# Supplementary Note: Substitutions in a Minibinder Modelled Against UPF0201 Protein ENI50_01985

The target is UPF0201 protein ENI50_01985 from Euryarchaeota.

Target sequence: MFSMRVKTRVYPTESEEKVKRALKNIFDIEFKMENDYIIGESEKIENLDILKEKLKNQAIRDSARSIFLKNLVEKKLKFNLNKQAAFVGVVNFLEESKLGVIEVEIESDNVMKIVDLIAPSTLQNEHF

Starting binder, the first parent: MLTEDELFLLEILQILKKKGYSEEVQQIVISFYKEQGFTRQAVREMSEKVTEEEFKEMFEFFQ

Predicted starting complex, target first:
Amino acid sequence: MFSMRVKTRVYPTESEEKVKRALKNIFDIEFKMENDYIIGESEKIENLDILKEKLKNQAIRDSARSIFLKNLVEKKLKFNLNKQAAFVGVVNFLEESKLGVIEVEIESDNVMKIVDLIAPSTLQNEHF
Amino acid sequence: MLTEDELFLLEILQILKKKGYSEEVQQIVISFYKEQGFTRQAVREMSEKVTEEEFKEMFEFFQ
């Protein structure tokens, strides 16, 4: 079992179209506006491929892995991304922002395999 | 003597100046680092790959 949810608030000063663009730069899934939030959901693990590639290309897999390991609870992985950075296709982890964050929640029967997939340890030399 | 933050920002400004970016965009990038919680790695990545117009659009995202 694998599921993911990506969610962010759209504030009155923000364009829905630009917020969706920021989300789609990192997660190539369908997004819907519901009230003042844009939400996307997927059960397809391959929808993590863009995130995985960006973590590799930005050389932040070890930093990301550390963040992921600190944010594992049972079968869930939760983390937040910077909306502005995502708008230009850059992954930037942060806990909070006054303009909100992109909230990512991943649930899996083996969530540690998900961490290993998207942020493999460079010390084990098992990454692609 | 300059702080680590000041040395980093000088590096970034040299990259942006070398690319011909306006002082307006240079100030925008400084504000991302100082005020918006961007990491040094993210600021460096954006300075290398983001166009001047994209920085302006990104800044307007808040406004």
């Amino acid at each position: 079992m694998f599921s993911m949810r990506v969610k962010t608030r759209v504030y009155p000063t923000e364009s829905e179209e630009k917020v969706k663009r920021a989300l789609k730069n990192i997660f190539d899934i369908e997004f819907k506006m519901e009230n003042d939030y844009i939400i996307g959901e997927s059960e397809k693990i391959e929808n993590l491929d863009i995130l995985k590639e960006k973590l590799k290309n930005q050389a932040i897999r070890d930093s990301a892995r550390s963040i992921f390991l600190k944010n594992l609870v049972e079968k869930k992985l939760k983390f937040n991304l910077n909306k502005q950075a995502a708008f230009v296709g850059v992954v930037n982890f942060l806990e909070e922002s006054k303009l909100g964050v992109i909230e990512v929640e991943i649930e899996s029967d083996n969530v540690m395999k998900i961490v290993d997939l998207i942020a493999p340890s460079t010390l084990q030399n098992e990454h692609f | 003597m300059l702080t680590e933050d000041e040395l980093f920002l000088l590096e970034i400004l040299q990259i942006l100046k070398k690319k011909g970016y306006s002082e307006e965009v240079q100030q925008i990038v400084i504000s991302f680092y100082k005020e918006q919680g961007f990491t040094r790695q993210a600021v460096r990545e954006m300075s290398e790959k983001v166009t001047e117009e994209e920085f302006k659009e990104m800044f307007e995202f808040f406004q």

Every structure and every outcome below is a structure prediction model's opinion of the interface; nothing here is measured at the bench.

## The Phe38 loop and its neighbouring helices

The first mutant carries Phe38 to Glu, in the loop before binder helix 3. The parent has no reliably predicted placement on the target, so what Phe38 touches cannot be stated. The mutant scores below the parent, which is kept. Its own placement is also unresolved, so contacts offer no explanation. The exchange does replace a greasy aromatic ring with a negative charge, which may suit a packing position poorly.

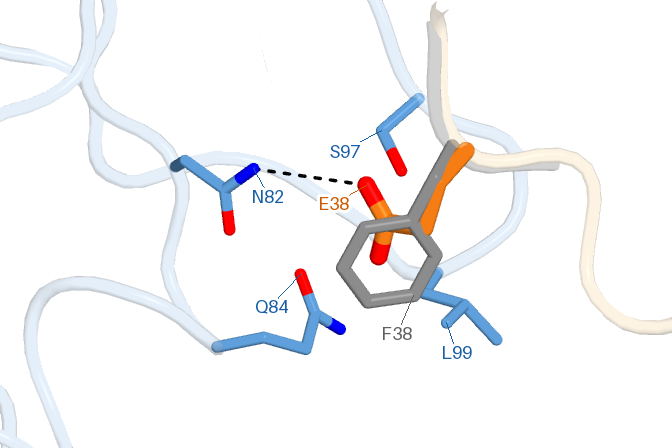
Phe38 to Glu, with the old side chain in gray, the new one in orange and target residues Asn82, Gln84, Ser97 and Leu99 in blue; the old binder is laid onto the new pose. Each close-up shows one of several predicted models, with close polar atoms joined by dashes; only those that persist from model to model count as bonds in the text.

The next mutant combines Lys49 to Pro, in helix 3, with Phe62 to Ile, in helix 4. Neither original residue has dependable contacts in the parent. The pair is disfavored by the calculation, and the parent stays. No trustworthy pose emerges. Proline is generally a poor fit within a helix, and isoleucine lacks phenylalanine's ring, but the two effects cannot be separated here.

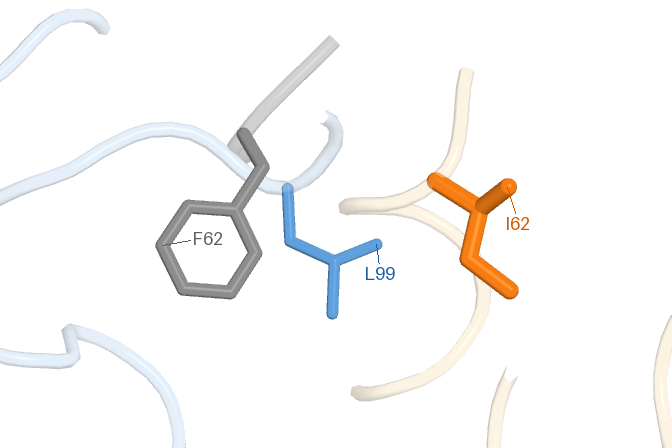
Phe62 to Ile beside target Leu99, with the old binder laid onto the new pose.

Thr39 to Tyr changes the same loop, one residue after Phe38. Thr39's role in the parent is undefined for want of a settled pose. By the score, the mutant is inferior, and the parent is retained. Its contacts remain uncertain too; the much larger aromatic side chain may simply be hard to accommodate.

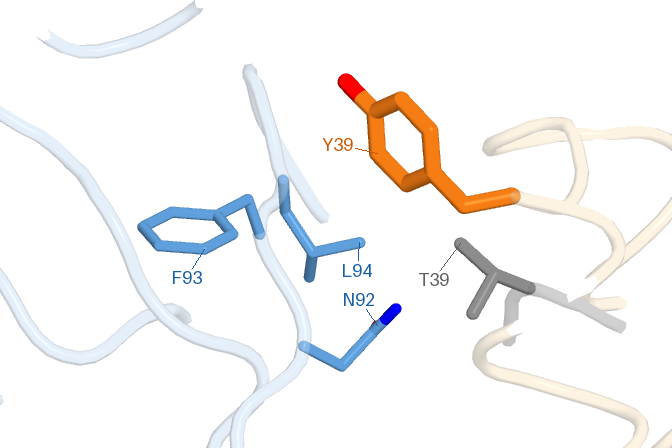
Thr39 to Tyr near target residues Asn92, Phe93 and Leu94.

Val50 to Phe, in the loop between helices 3 and 4, is paired with Phe61 to Ile, in helix 4. Neither position has an assigned partner in the parent. The calculation ranks this mutant lower, so neither substitution is carried forward. The interface is still unresolved and the changes arrive together, so the contacts do not show which one matters.

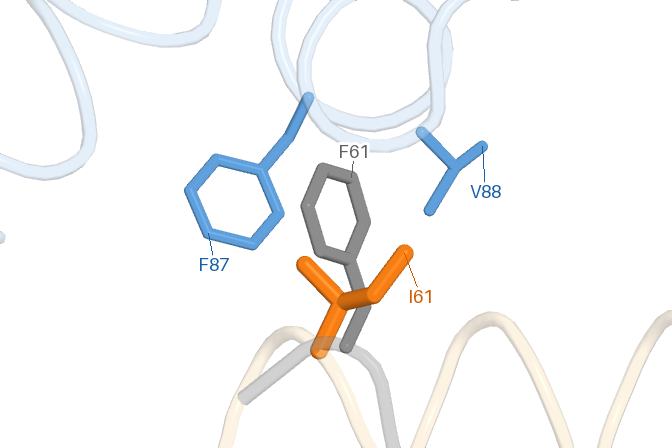
Phe61 to Ile near target residues Phe87 and Val88, with the old binder laid onto the new pose.

## Helix 4: Phe62 and Glu57

Phe62 to Lys replaces an aromatic side chain with a long, positively charged one. What Phe62 contacts in the parent is unknown. The substitution is predicted to be neutral, and the parent is kept. Lys62 makes only slight contact with target Thr13, too little to explain the result.

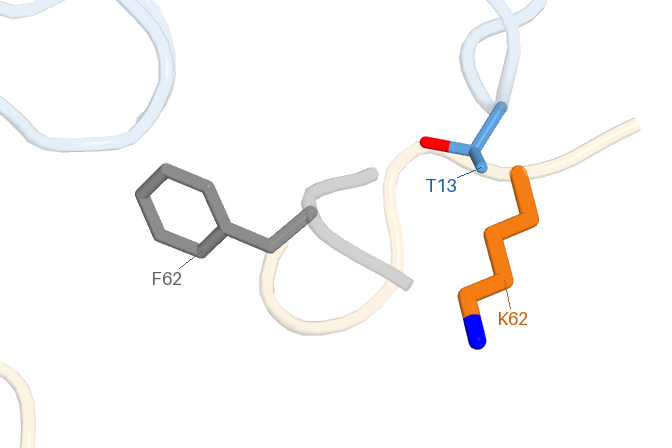
Phe62 to Lys near target Thr13, with the old binder laid onto the new pose.

Glu57 to Ser, one helix position before Met58, removes a negative charge and shortens the side chain. Glu57 has no reliably modelled partner in this parent. The change is predicted to be deleterious and is not adopted. No dependable new contact appears, though losing the charge is a plausible cause.

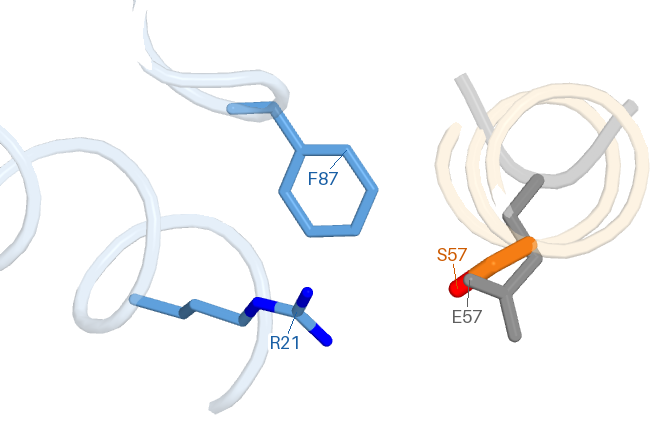
Glu57 to Ser near target residues Arg21 and Phe87.

Glu57 to Val tests the same position with a branched, nonpolar side chain. The parent is unchanged, so the contacts of Glu57 are still undefined. This mutant also scores below the parent, which remains in place. The pose is again uncertain, but valine, like serine, lacks the carboxylate, so the two results together hint that the charge matters.

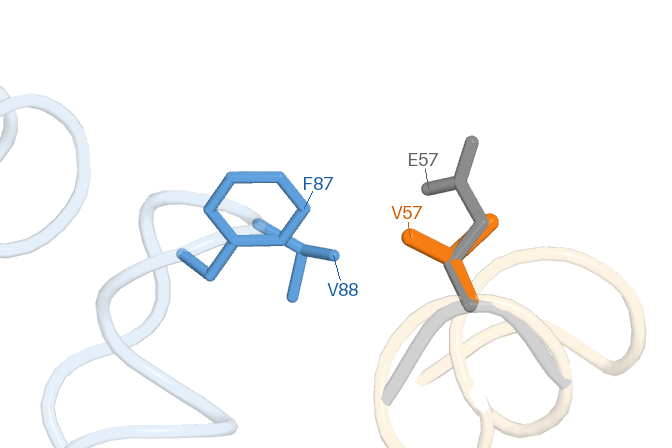
Glu57 to Val near target residues Phe87 and Val88, with the old binder laid onto the new pose.

## Polar loop and helix positions, with helix 4

Gln36 to Leu, in the loop before helix 3, comes with Gln41 to Trp, near the start of that helix. Neither glutamine has a settled contact in the parent. The modelled interaction gets weaker, and the parent stands. Both changes remove an amide able to hydrogen-bond, a possible reason for the drop, but the unresolved pose cannot apportion it.

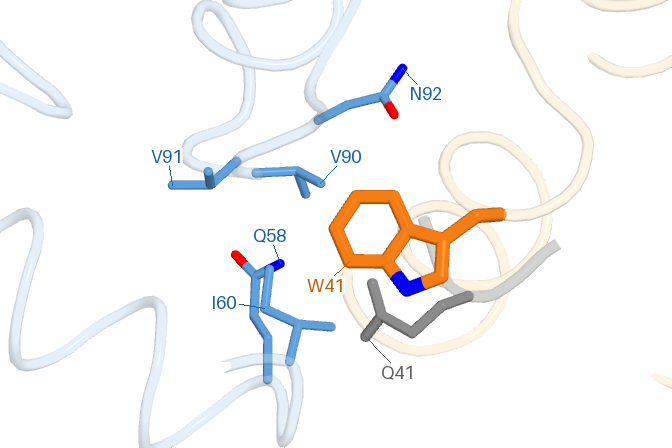
Gln41 to Trp near target residues Gln58, Ile60, Val90, Val91 and Asn92.

Met58 to Tyr, in helix 4, replaces a flexible thioether side chain with a rigid ring bearing a hydroxyl. Met58's contacts in the parent are not defined. The mutant is inferior by the score and is set aside. It has no reliable contacts of its own; the difference in shape and flexibility may be to blame.

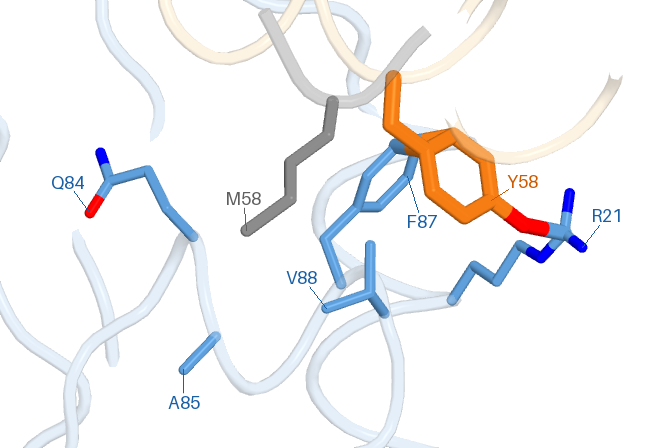
Met58 to Tyr near target residues Arg21, Gln84, Ala85, Phe87 and Val88.

Phe38 to Tyr is joined by Phe61 to Met. The first keeps an aromatic ring in the loop; the second keeps a nonpolar side chain in helix 4. Contacts for both phenylalanines are unsettled in the parent. The score hardly moves, and the parent is kept. With no firm pose, all that can be said is that this conservative pair is tolerated in the model.

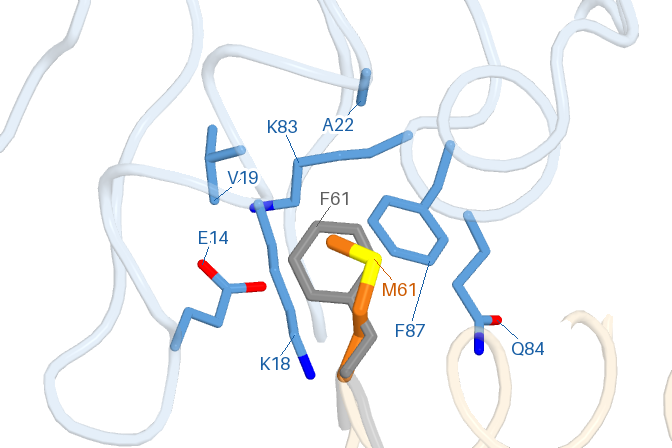
Phe61 to Met near target residues Glu14, Lys18, Val19, Ala22, Lys83, Gln84 and Phe87.

## Helix 2 and the Phe61 position

Phe32 to Leu, in helix 2, is combined with Phe61 to Ser, in helix 4. As before, the parent gives neither phenylalanine a dependable contact. The mutant scores far above the parent and replaces it, so Leu32 and Ser61 are both carried forward. The interface is now confidently placed: Ser61 hydrogen-bonds to target Lys18, while Leu32 only grazes target Gln84. A small polar side chain plausibly suits the neighbourhood of a lysine, but the pair is never split, so neither change can claim the gain.

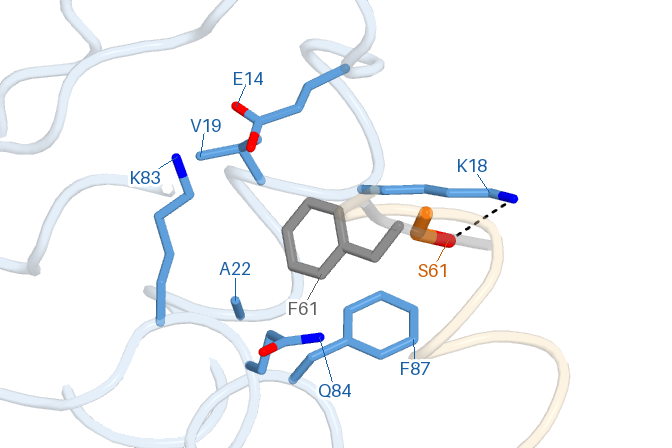
Phe61 to Ser near target residues Glu14, Lys18, Val19, Ala22, Lys83, Gln84 and Phe87.

## Glu57 and the C-terminal residue

Glu57 to Ser returns in this new parent, where Glu57 forms a salt bridge with target Arg21 and packs against target Phe87. The mutant falls far below the parent, which is retained, and the confident placement is lost. Serine cannot supply the negative charge that pairs with arginine, which likely contributes to the fall.

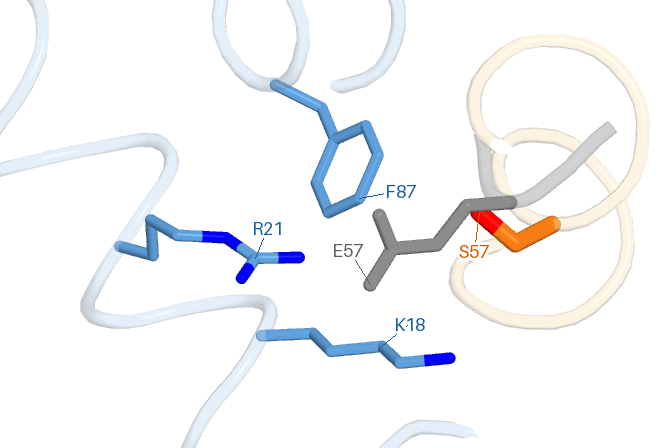
Glu57 to Ser near target residues Lys18, Arg21 and Phe87.

Gln63 to Asn shortens the amide side chain at the binder's final residue. In the parent, Gln63 makes only light contact with target Thr13 and Leu99. The mutant is superior by the score and becomes the parent, so Asn63 joins Leu32 and Ser61. Asn63 now hydrogen-bonds to target Gln84, as does binder Gln36, while a hydrogen bond from the backbone of binder Gly37 to target Asn92 disappears. The shorter amide may be better matched to Gln84.

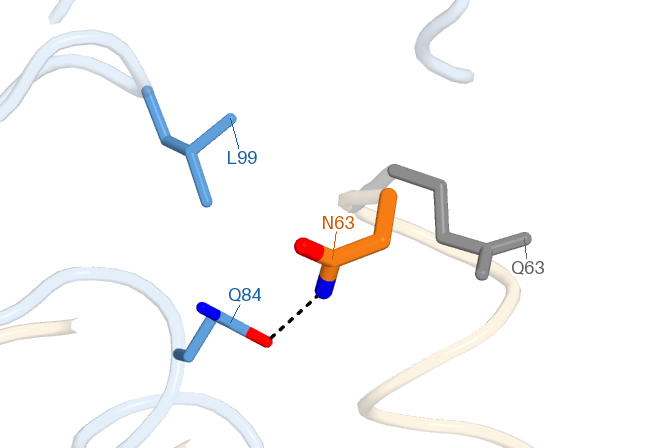
Gln63 to Asn near target residues Gln84 and Leu99.

## The aromatic face of helix 4

Phe59 to Ile is paired with Phe62 to Tyr. In the parent, Phe59 has a marginal contact with target Gln84, whereas Phe62 packs against target Glu14, Lys83, Gln84 and Phe87. The calculation strongly disfavors the double mutant, and the parent stays. The confident pose vanishes. Tyrosine's added hydroxyl may disturb the packing at position 62, but the change at Phe59 could also contribute.

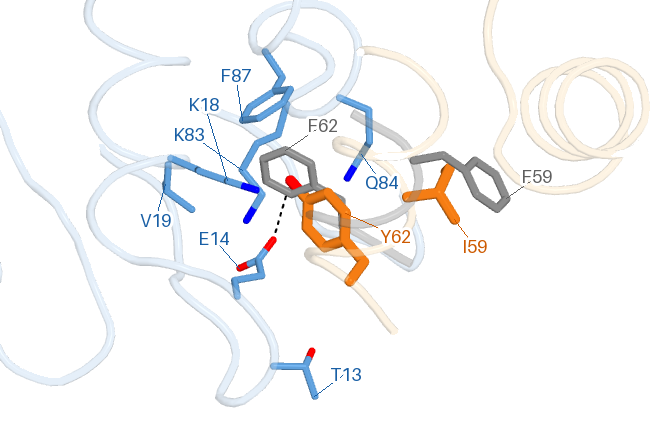
Phe59 to Ile and Phe62 to Tyr near target residues Thr13, Glu14, Lys18, Val19, Lys83, Gln84 and Phe87.

## Phe38 in the loop

Phe38 to Leu trades the ring for a smaller nonpolar side chain. In the parent, Phe38 packs against target Asn82, Gln84 and Ala85. The mutant scores level with the parent, which is kept. Leu38 packs only against Asn82, while binder Phe62 gains packing on target Val19, which may offset the loss.

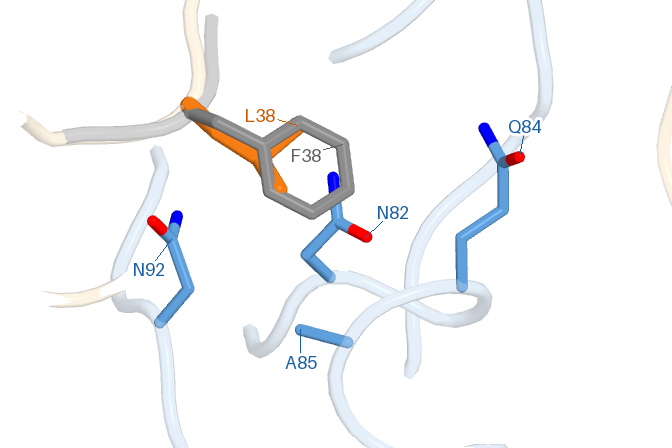
Phe38 to Leu near target residues Asn82, Gln84, Ala85 and Asn92.

## Met58 on helix 4

Met58 to Leu swaps one nonpolar side chain for a branched one. In the parent, Met58 packs against target Gln84, Phe87 and Val88. The predicted effect is severely deleterious, and Met58 remains. No confident contacts survive. Since tyrosine also does worse here, methionine's long, flexible, unbranched shape may be what this position needs.

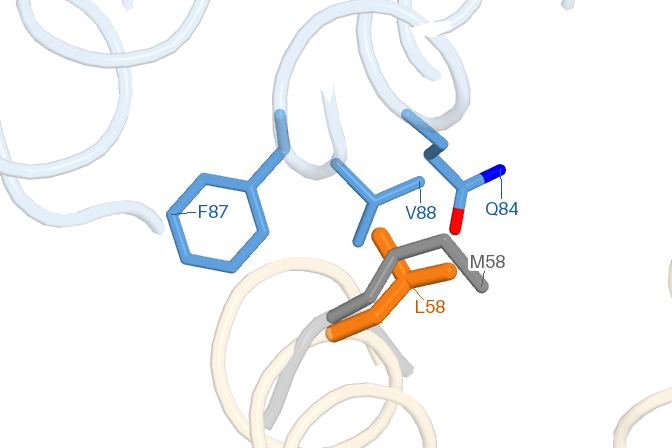
Met58 to Leu near target residues Gln84, Phe87 and Val88.

## Thr39 opposite Asn92

Thr39 to Ser removes a methyl group but keeps the hydroxyl. In the parent, Thr39 hydrogen-bonds to target Asn92 through both its side chain and its backbone. The substitution is predicted to be beneficial, and Ser39 is carried forward. The side-chain hydrogen bond to Asn92 persists, although the backbone one is no longer seen. The contact list alone does not explain the gain; the smaller side chain may fit more easily.

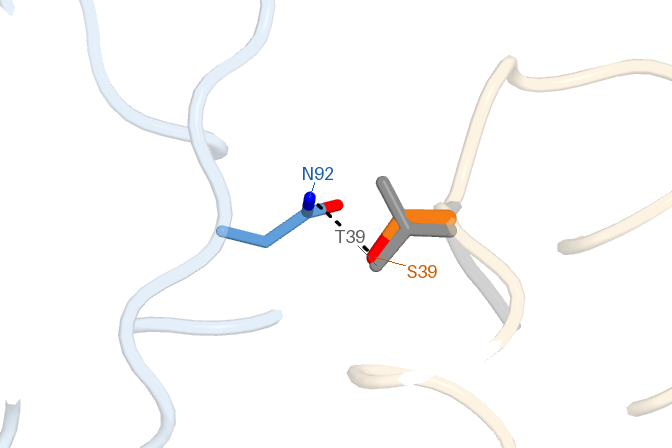
Thr39 to Ser near target Asn92.

## The complete interface

The last mutant is the best design overall, predicted to be far superior to the starting binder. It combines Phe32 to Leu, Thr39 to Ser, Phe61 to Ser and Gln63 to Asn.

Final binder: MLTEDELFLLEILQILKKKGYSEEVQQIVISLYKEQGFSRQAVREMSEKVTEEEFKEMFESFN

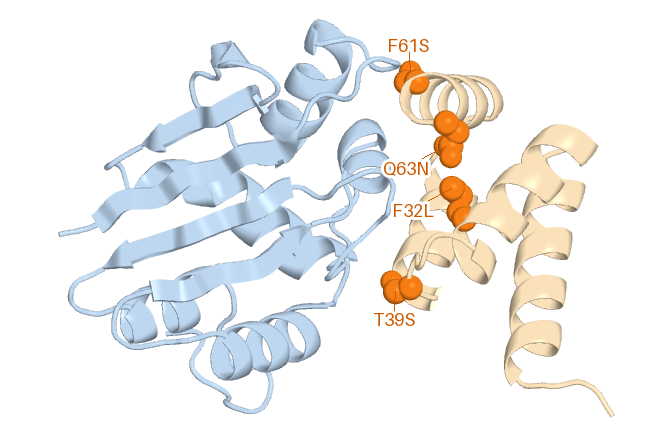
The whole final complex, with the target in pale blue, the binder in pale orange and the side chains that differ from the start as orange spheres.

## What this target wants from a binder

The predictions favor a nonpolar face on helix 4 set against target Phe87 and its neighbours. Met58 is the clearest case: both tyrosine and leucine score lower. Phe62 also packs there, but its evidence is mixed, since lysine is neutral before the pose settles and the unfavorable isoleucine and tyrosine changes each come with a partner. Glu57 should keep its negative charge near target Arg21, as neither serine nor valine replaces it.

Around this face, small polar groups are favored: Ser61 by Lys18, though its gain is shared with Leu32, and Asn63 by Gln84. In the loop, Ser39 faces Asn92, where bulky tyrosine is disfavored. Position 38 accepts phenylalanine or leucine, and apparently tyrosine, but not glutamate. Gln36 and Gln41 hydrogen-bond to target Gln84 and Gln58 in the final model, and replacing both with nonpolar residues is unfavorable. Helix 3 adds packing through Glu45 and Met46, which are never varied, so their importance remains untested.